# A minibinder against a DUF6970 domain-containing protein

The target is a DUF6970 domain-containing protein from Bacteroidota, and the sequence may represent just one domain of it. The site spans several strands, a short helical stretch and surrounding loops, one rich in glycine. The binder has 68 residues and faces it with two helices.

Target sequence: MRALVLLFLTSTLALTAASCEKIEVAGGTPKCIEKEIREFNQTSSCDDASVSEYWFQNKTVFTFEPGTCGADMATPVYDAKCNRLGSLGGIQGNTKINGEDFSNAEFVRVVWEK

Starting binder: NEEIEKLLRKNIRDIKILIQFEKQQKQLQQQGGKQAENQQKMVKWKIEQRIYMIEYRLQEIIRLQQQQ

This is the structural model for those sequences.
Amino acid sequence: MRALVLLFLTSTLALTAASCEKIEVAGGTPKCIEKEIREFNQTSSCDDASVSEYWFQNKTVFTFEPGTCGADMATPVYDAKCNRLGSLGGIQGNTKINGEDFSNAEFVRVVWEK
Amino acid sequence: NEEIEKLLRKNIRDIKILIQFEKQQKQLQQQGGKQAENQQKMVKWKIEQRIYMIEYRLQEIIRLQQQQ
């Protein structure tokens, strides 16, 4: 009885600690991006925020879309090492990341939505 | 199912947003100029993003229904 209860409690704690924010991030996502997603989930105000993977300028990049609850919201873009490359949209309607229109990027997959 | 209902509501919202983006795209095509061209590229990308999200949620709905 005590051993089974301890195993159940430790398993429950491990599961809750690993998924305490109820985040399901696509497998193969860089760990630093997963960390940024956890923070984004906590700080973003929209209920439809998401993160997607793209192929752009011969490398994997990630867009942190804040959602549709506000006007002129910006979309940060990170590389697979979590270097911020810039942002899309905002008041100026920026279309470029590292000098190139992001419309040239190839969508790969959604890695997380709120 | 509550989870499926949430996904469907998000898809319906995105479809309404897509209709507004398509109207905006048409208006920008009539304006011309460099500012309008940059806005057209951003609206096109936003349209594509909404479509990807809708497809993603539809696949998730199918997966959830197959668990029943």

All structures and outcomes here are computed, and none has been tested experimentally. Each trial mutates the reference, meaning the best design so far, and is compared with it. Mutations always refer to binder residues.

## The target's acidic residues and Thr68

Q: Does p.Arg13Gln + p.Ile17Ala gain or lose affinity relative to the starting design?

A: Neither, by prediction, so the reference stays. On the first helix, Arg13 forms a salt bridge with target Asp47, and Ile17 rests against target Thr68. Neither replacement keeps a stable contact, suggesting that these interactions contribute little here.

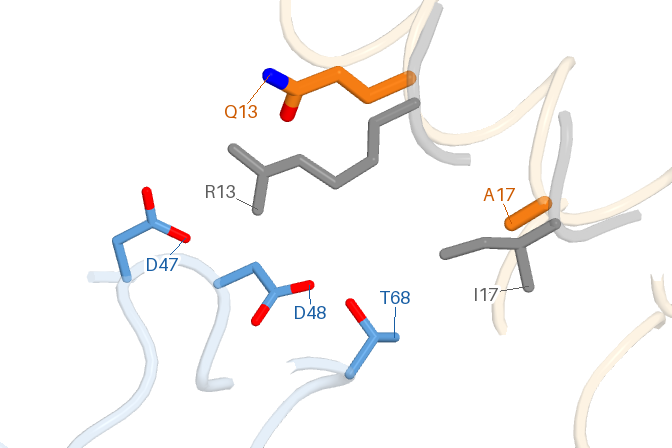
Positions 13 and 17 in p.Arg13Gln + p.Ile17Ala near Asp47, Asp48 and Thr68, with old side chains gray, new ones orange and target residues blue. Only one of the repeated predictions is pictured each time, with dashes for its possible hydrogen bonds; the text follows the consensus of the predictions, so the two can differ.

Q: Would p.Arg57Asn make the binder better?

A: Probably not; it looks far worse and is set aside. Arg57, on the second helix, lies against target Glu113 and pairs with its charge. Asparagine is shorter and neutral, so it plausibly fails at both jobs, although the variant yields no reliable bound structure to inspect.

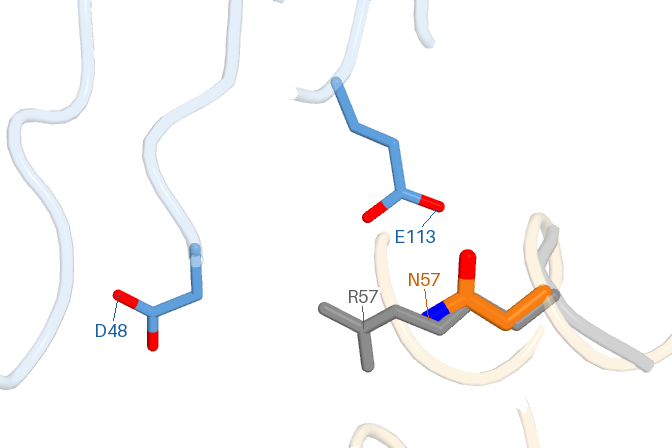
The p.Arg57Asn variant laid onto the earlier pose, near target Asp48 and Glu113.

## The glycine-rich loop and neighboring strands

Q: After p.Asn38Ser + p.Tyr56Leu, does the binder attach better than before?

A: No, it is predicted to attach less well, and neither mutation is kept. Both lie on the second helix. Asn38 only grazes target Thr95, whereas serine sits against it and hydrogen-bonds to target Asp101. Leucine, however, loses the tyrosine ring's contacts with target Val110 and Glu113, and binder Trp45 loses its hydrogen bond to target Tyr54 and its contact with Leu88. The lost packing may outweigh the gains, but neither mutation is tested alone.

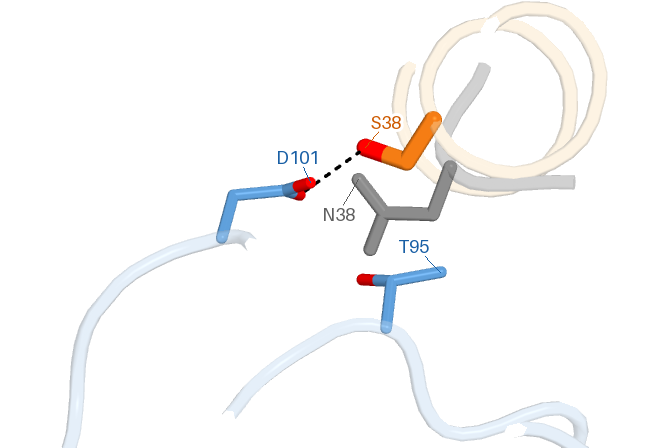
The p.Asn38Ser site near target Thr95 and Asp101, with the old binder laid onto the new pose.

Q: Would dropping p.Lys41Val from the panel mean missing a better binder?

A: No, predicted binding is about the same, and Lys41 stays. This second-helix lysine forms a salt bridge with target Asp101, while valine leans on target Thr95 instead. A bridge from binder Arg50 to target Asp48 also appears and may compensate.

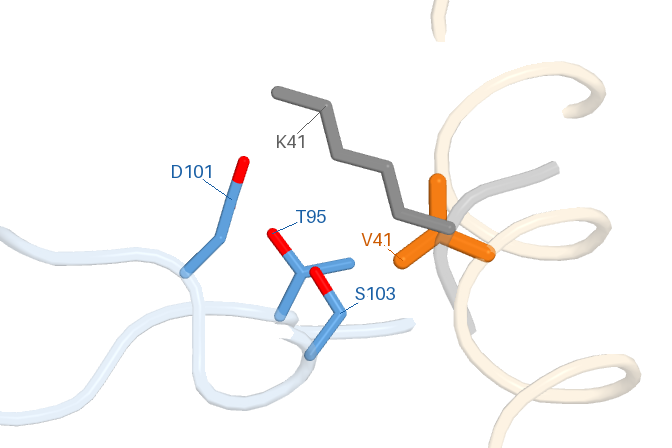
The p.Lys41Val site with target Thr95, Asp101 and Ser103.

Q: Does p.Gln20Met + p.Met42Phe damage the interface?

A: No, predicted binding improves greatly, and this variant becomes the reference. On the first helix, Gln20 has no lasting contact, but methionine reaches target Thr68, as does binder Phe21, while Ile17 withdraws. On the second, Met42 touches target Leu88 and Thr95, whereas phenylalanine lies against Leu88, Gly89 and Gly93. Glycines leave their backbone exposed, which may suit a flat ring. Binder Gln35 also gains a hydrogen bond to the target's Ile91 backbone. The two mutations' contributions cannot be separated.

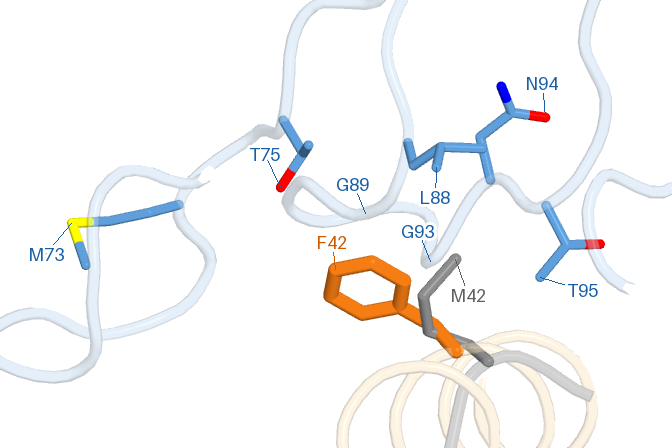
The p.Met42Phe site among target residues including Leu88, Gly89, Gly93 and Thr95.

Q: If p.Gln39Leu + p.Tyr52Val were made, would binding suffer?

A: Yes, a large loss is predicted, and the pair is discarded. Both sit on the second helix. Gln39 hydrogen-bonds to the backbone of target Gly90 and Ile91, which leucine's side chain cannot do, though it still touches Gly93. Valine keeps tyrosine's contact with target Phe107, but binder Gln49 loses a hydrogen bond to target Ser52. The missing polar bonds may be responsible, as may valine's poor fit to helices.

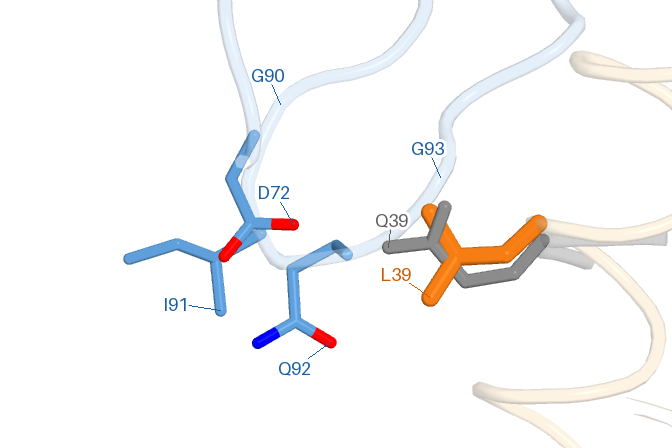
The p.Gln39Leu site with target Asp72 and the loop from Gly90 to Gly93.

## Around target Asp48 and Phe107

Q: Does p.Arg50Ala gain or lose affinity relative to the reference?

A: It loses a great deal of predicted affinity, so Arg50 stays. This second-helix arginine forms a salt bridge with target Asp48. Alanine removes both charge and reach, and with no dependable pose for the variant, it is unclear which matters more.

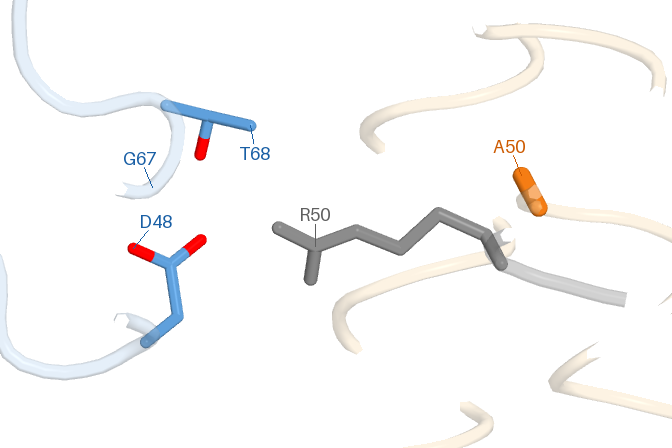
The p.Arg50Ala site with target Asp48, Gly67 and Thr68.

Q: Would p.Tyr52Ser make the binder better?

A: Probably, yes; predicted binding improves, making this the new reference. Serine still touches target Phe107, and binder Tyr56, a helical turn away, now reaches Phe107 and Arg109. Removing one bulky ring may let the other settle in. Binder Arg13 also replaces Lys10 in a salt bridge with target Glu113. Gln49's hydrogen bond disappears here too, so its loss is unlikely to explain the valine-containing pair's decline.

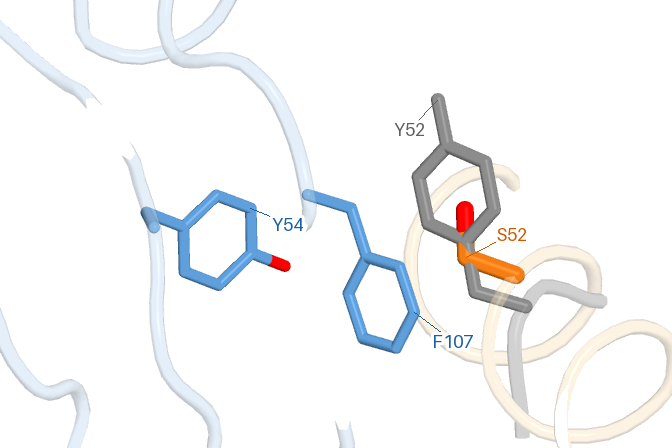
The p.Tyr52Ser site with target Tyr54 and Phe107.

## The interface margins and the first helix

Q: After p.Lys6Arg + p.Val43Thr, does the binder attach better?

A: No, modeled attachment is about as before, and the reference stands. Neither position 6 on the first helix nor position 43 on the second holds a steady contact before or after, which probably explains the tolerance.

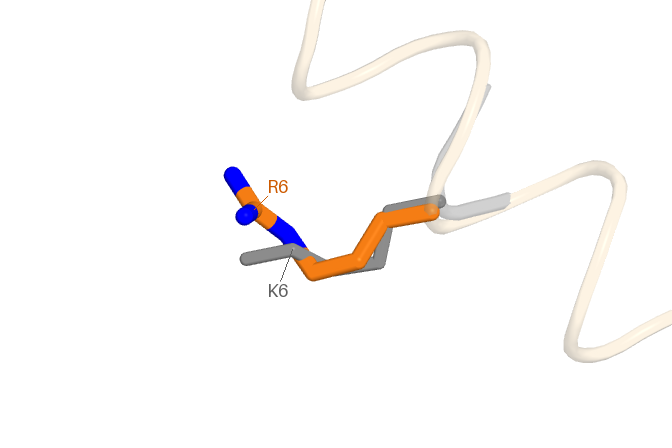
The p.Lys6Arg site, with no target residue close enough to draw.

Q: Would leaving out p.Lys6Arg on its own mean missing a better binder?

A: No, it is expected to bind about the same and is not adopted. Arginine preserves lysine's charge and merely brushes target Glu24, apparently too lightly to matter.

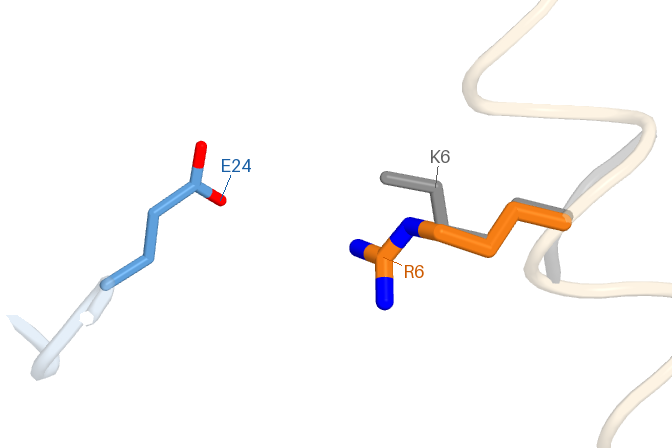
The p.Lys6Arg site with target Glu24.

Q: Does p.Phe21Tyr + p.Arg57Met damage the interface?

A: Yes, binding likely suffers badly, and neither mutation is kept. Phe21 on the first helix rests on target Thr68, which the more polar tyrosine scarcely reaches. Methionine touches target Glu113 but cannot form arginine's salt bridge. Binder Arg50 also loses its bridge, and Trp45 and Gln49 leave target Glu65. Together with the asparagine result, this suggests that position 57 needs a positive charge, though Tyr21 may share the blame.

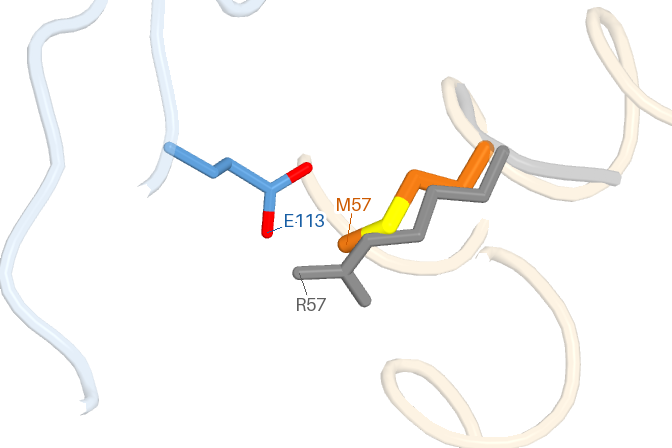
The p.Arg57Met site with target Glu113.

Q: If p.Ile17His were made, would binding suffer?

A: Yes, predicted binding declines, so Ile17 stays. Isoleucine now only skims target Asp48 and Thr68. Histidine presses against Thr68 and hydrogen-bonds to it, while binder Met20 loses its contact there. Since alanine was tolerated in an earlier pair, the trouble may be a bulky polar ring crowding this patch.

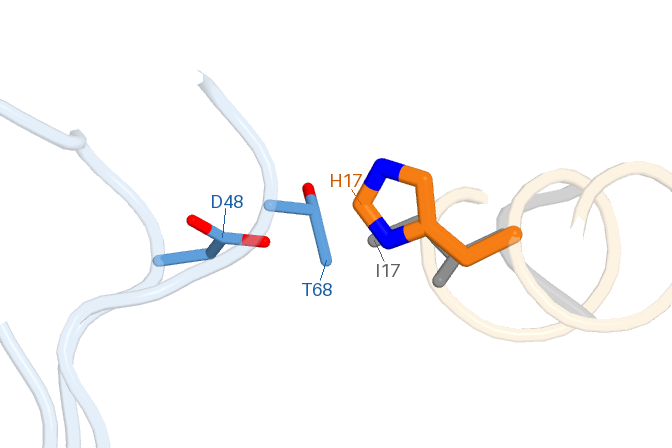
The p.Ile17His site with target Asp48 and Thr68.

## The second helix across the strands and loop

Q: Does p.Gln49Tyr + p.Met53Ile gain or lose affinity?

A: Neither gain nor loss is predicted, and the reference is unchanged. Tyrosine keeps glutamine's contact with target Glu65, adds packing against target Ser52 and Tyr54, and hydrogen-bonds to target Ser50 and Ser52. Isoleucine retains methionine's contact with target Val110 but not Glu113. Binder Arg13 loses its salt bridge and Met20 its contact, so gains and losses may cancel.

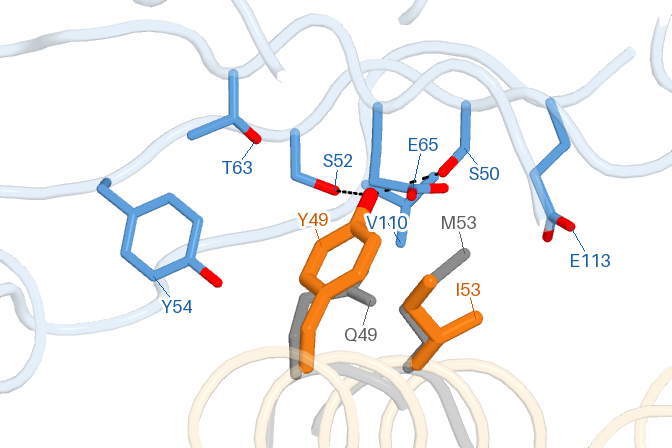
The p.Gln49Tyr + p.Met53Ile sites with target residues including Ser50, Ser52, Tyr54, Glu65, Val110 and Glu113.

Q: Would p.Asn38Leu make the binder better?

A: Probably not; it looks unchanged and is not carried forward. Asn38 now rests on target Gly93, whereas leucine only brushes Gln92, Gly93 and Thr95. Binder Gln35 gains a hydrogen bond to the loop backbone as Gln39 loses one, perhaps an even exchange.

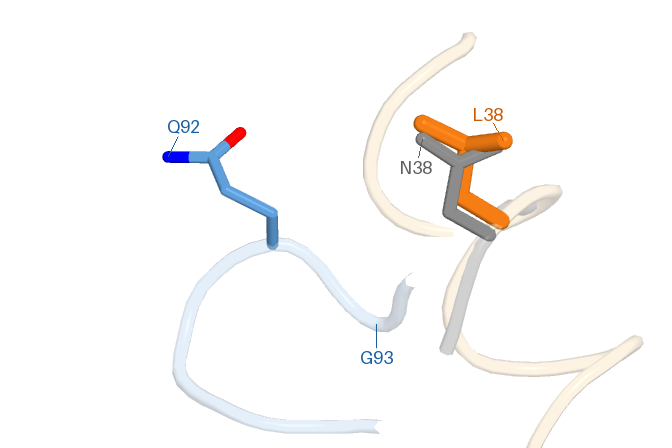
The p.Asn38Leu site with target Gln92 and Gly93.

Q: After p.Asn38Ser + p.Lys41Arg, does the binder attach better?

A: No, predicted attachment is about as before, so the reference remains. Serine trades asparagine's packing for hydrogen bonds to the backbone of target Gln92 and Gly93. Arginine loses lysine's bridge to target Asp101 and only grazes it and Thr95. As with valine, that bridge seems dispensable.

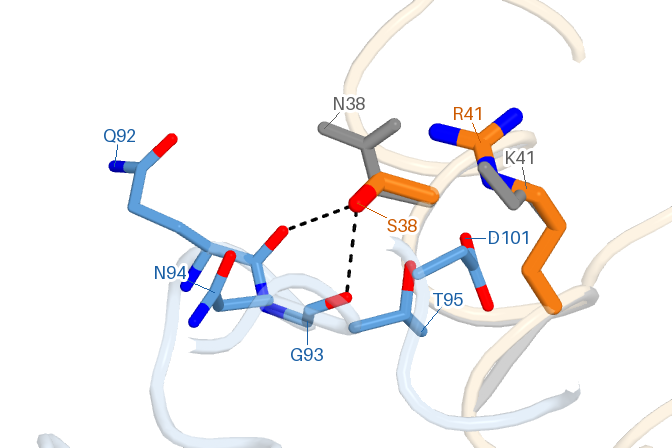
The p.Asn38Ser + p.Lys41Arg sites with target Gln92 through Thr95 and Asp101.

Q: Would dropping p.Asn38Arg + p.Arg57Lys mean missing a better binder?

A: No, computed binding is about the same, and the pair is not kept. Arg38 hydrogen-bonds to the backbone of target Gln92 instead of resting on Gly93. Lys57 preserves the bridge to target Glu113, supporting the inference that charge matters there. Binder Arg50's bridge disappears without a net cost, so that bond alone may not explain the alanine result.

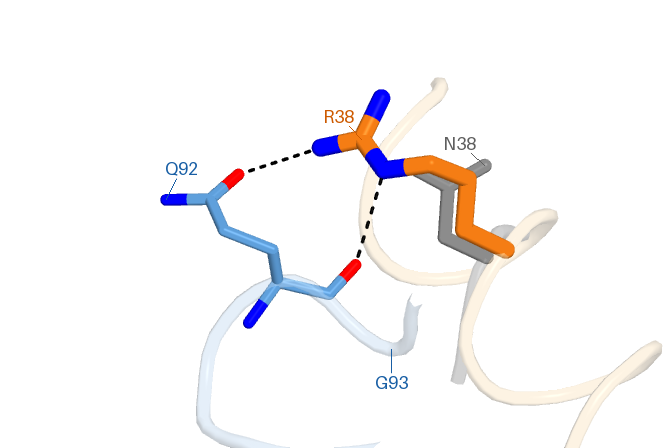
The p.Asn38Arg site with target Gln92 and Gly93.

Q: Does p.Gln39Tyr damage the interface?

A: Yes, binding likely suffers, and Gln39 stays. Tyrosine retains the hydrogen bonds to the target's Gly90 and Ile91 backbone, adds one to Asp72, and extends its packing from Gly93 to Ile91 and Gln92. Binder Lys46 also gains a bridge to target Glu65. These contacts do not explain the decline.

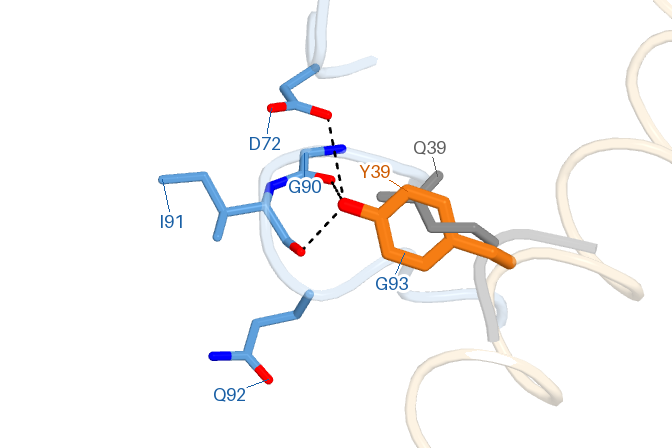
The p.Gln39Tyr site with target Asp72 and Gly90 through Gly93.

## What this target wants from a binder

The best design carries p.Gln20Met + p.Met42Phe + p.Tyr52Ser. It is predicted to bind far better than the start, with a confidently modeled interface.

Final binder: NEEIEKLLRKNIRDIKILIMFEKQQKQLQQQGGKQAENQQKFVKWKIEQRISMIEYRLQEIIRLQQQQ

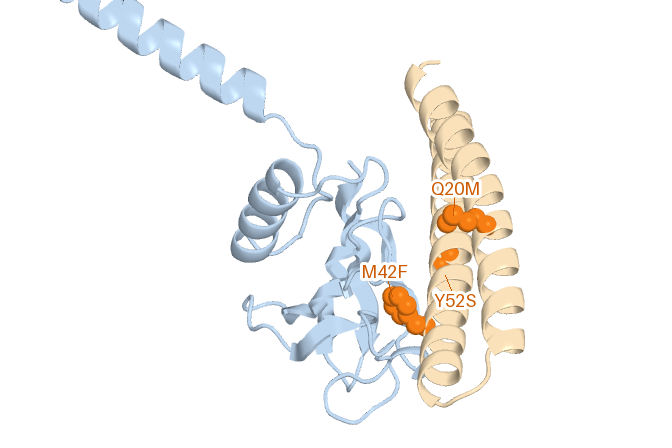
The final complex, with the target pale blue, the binder pale orange and side chains that differ from the start as orange spheres.

The predictions favor long, positively charged side chains at two binder positions: Arg50 facing target Asp48, and arginine or lysine at 57 facing target Glu113. They favor nonpolar Met20 and Phe21 against target Thr68, and Phe42 against Leu88 and the glycine-rich loop, although Met20 and Phe42 are supported only as a pair. Gln39 supplies hydrogen bonds to that loop's backbone.

Over the strands, the favored arrangement is a small serine at binder position 52 beside aromatic Tyr56, both meeting target Phe107, with Met53 on Val110. Binder Trp45, never mutated, spans target Tyr54, Thr63, Glu65, Leu88 and Phe102. Binder positions 6, 38, 41 and 43 appear tolerant.

The predictions argue against short, neutral residues at 50 or 57, histidine at 17 and tyrosine at 39. The pairs containing Leu56, Leu39 with Val52, or Tyr21 with Met57 also fare worse. Extra contacts alone are no guarantee of better predicted binding.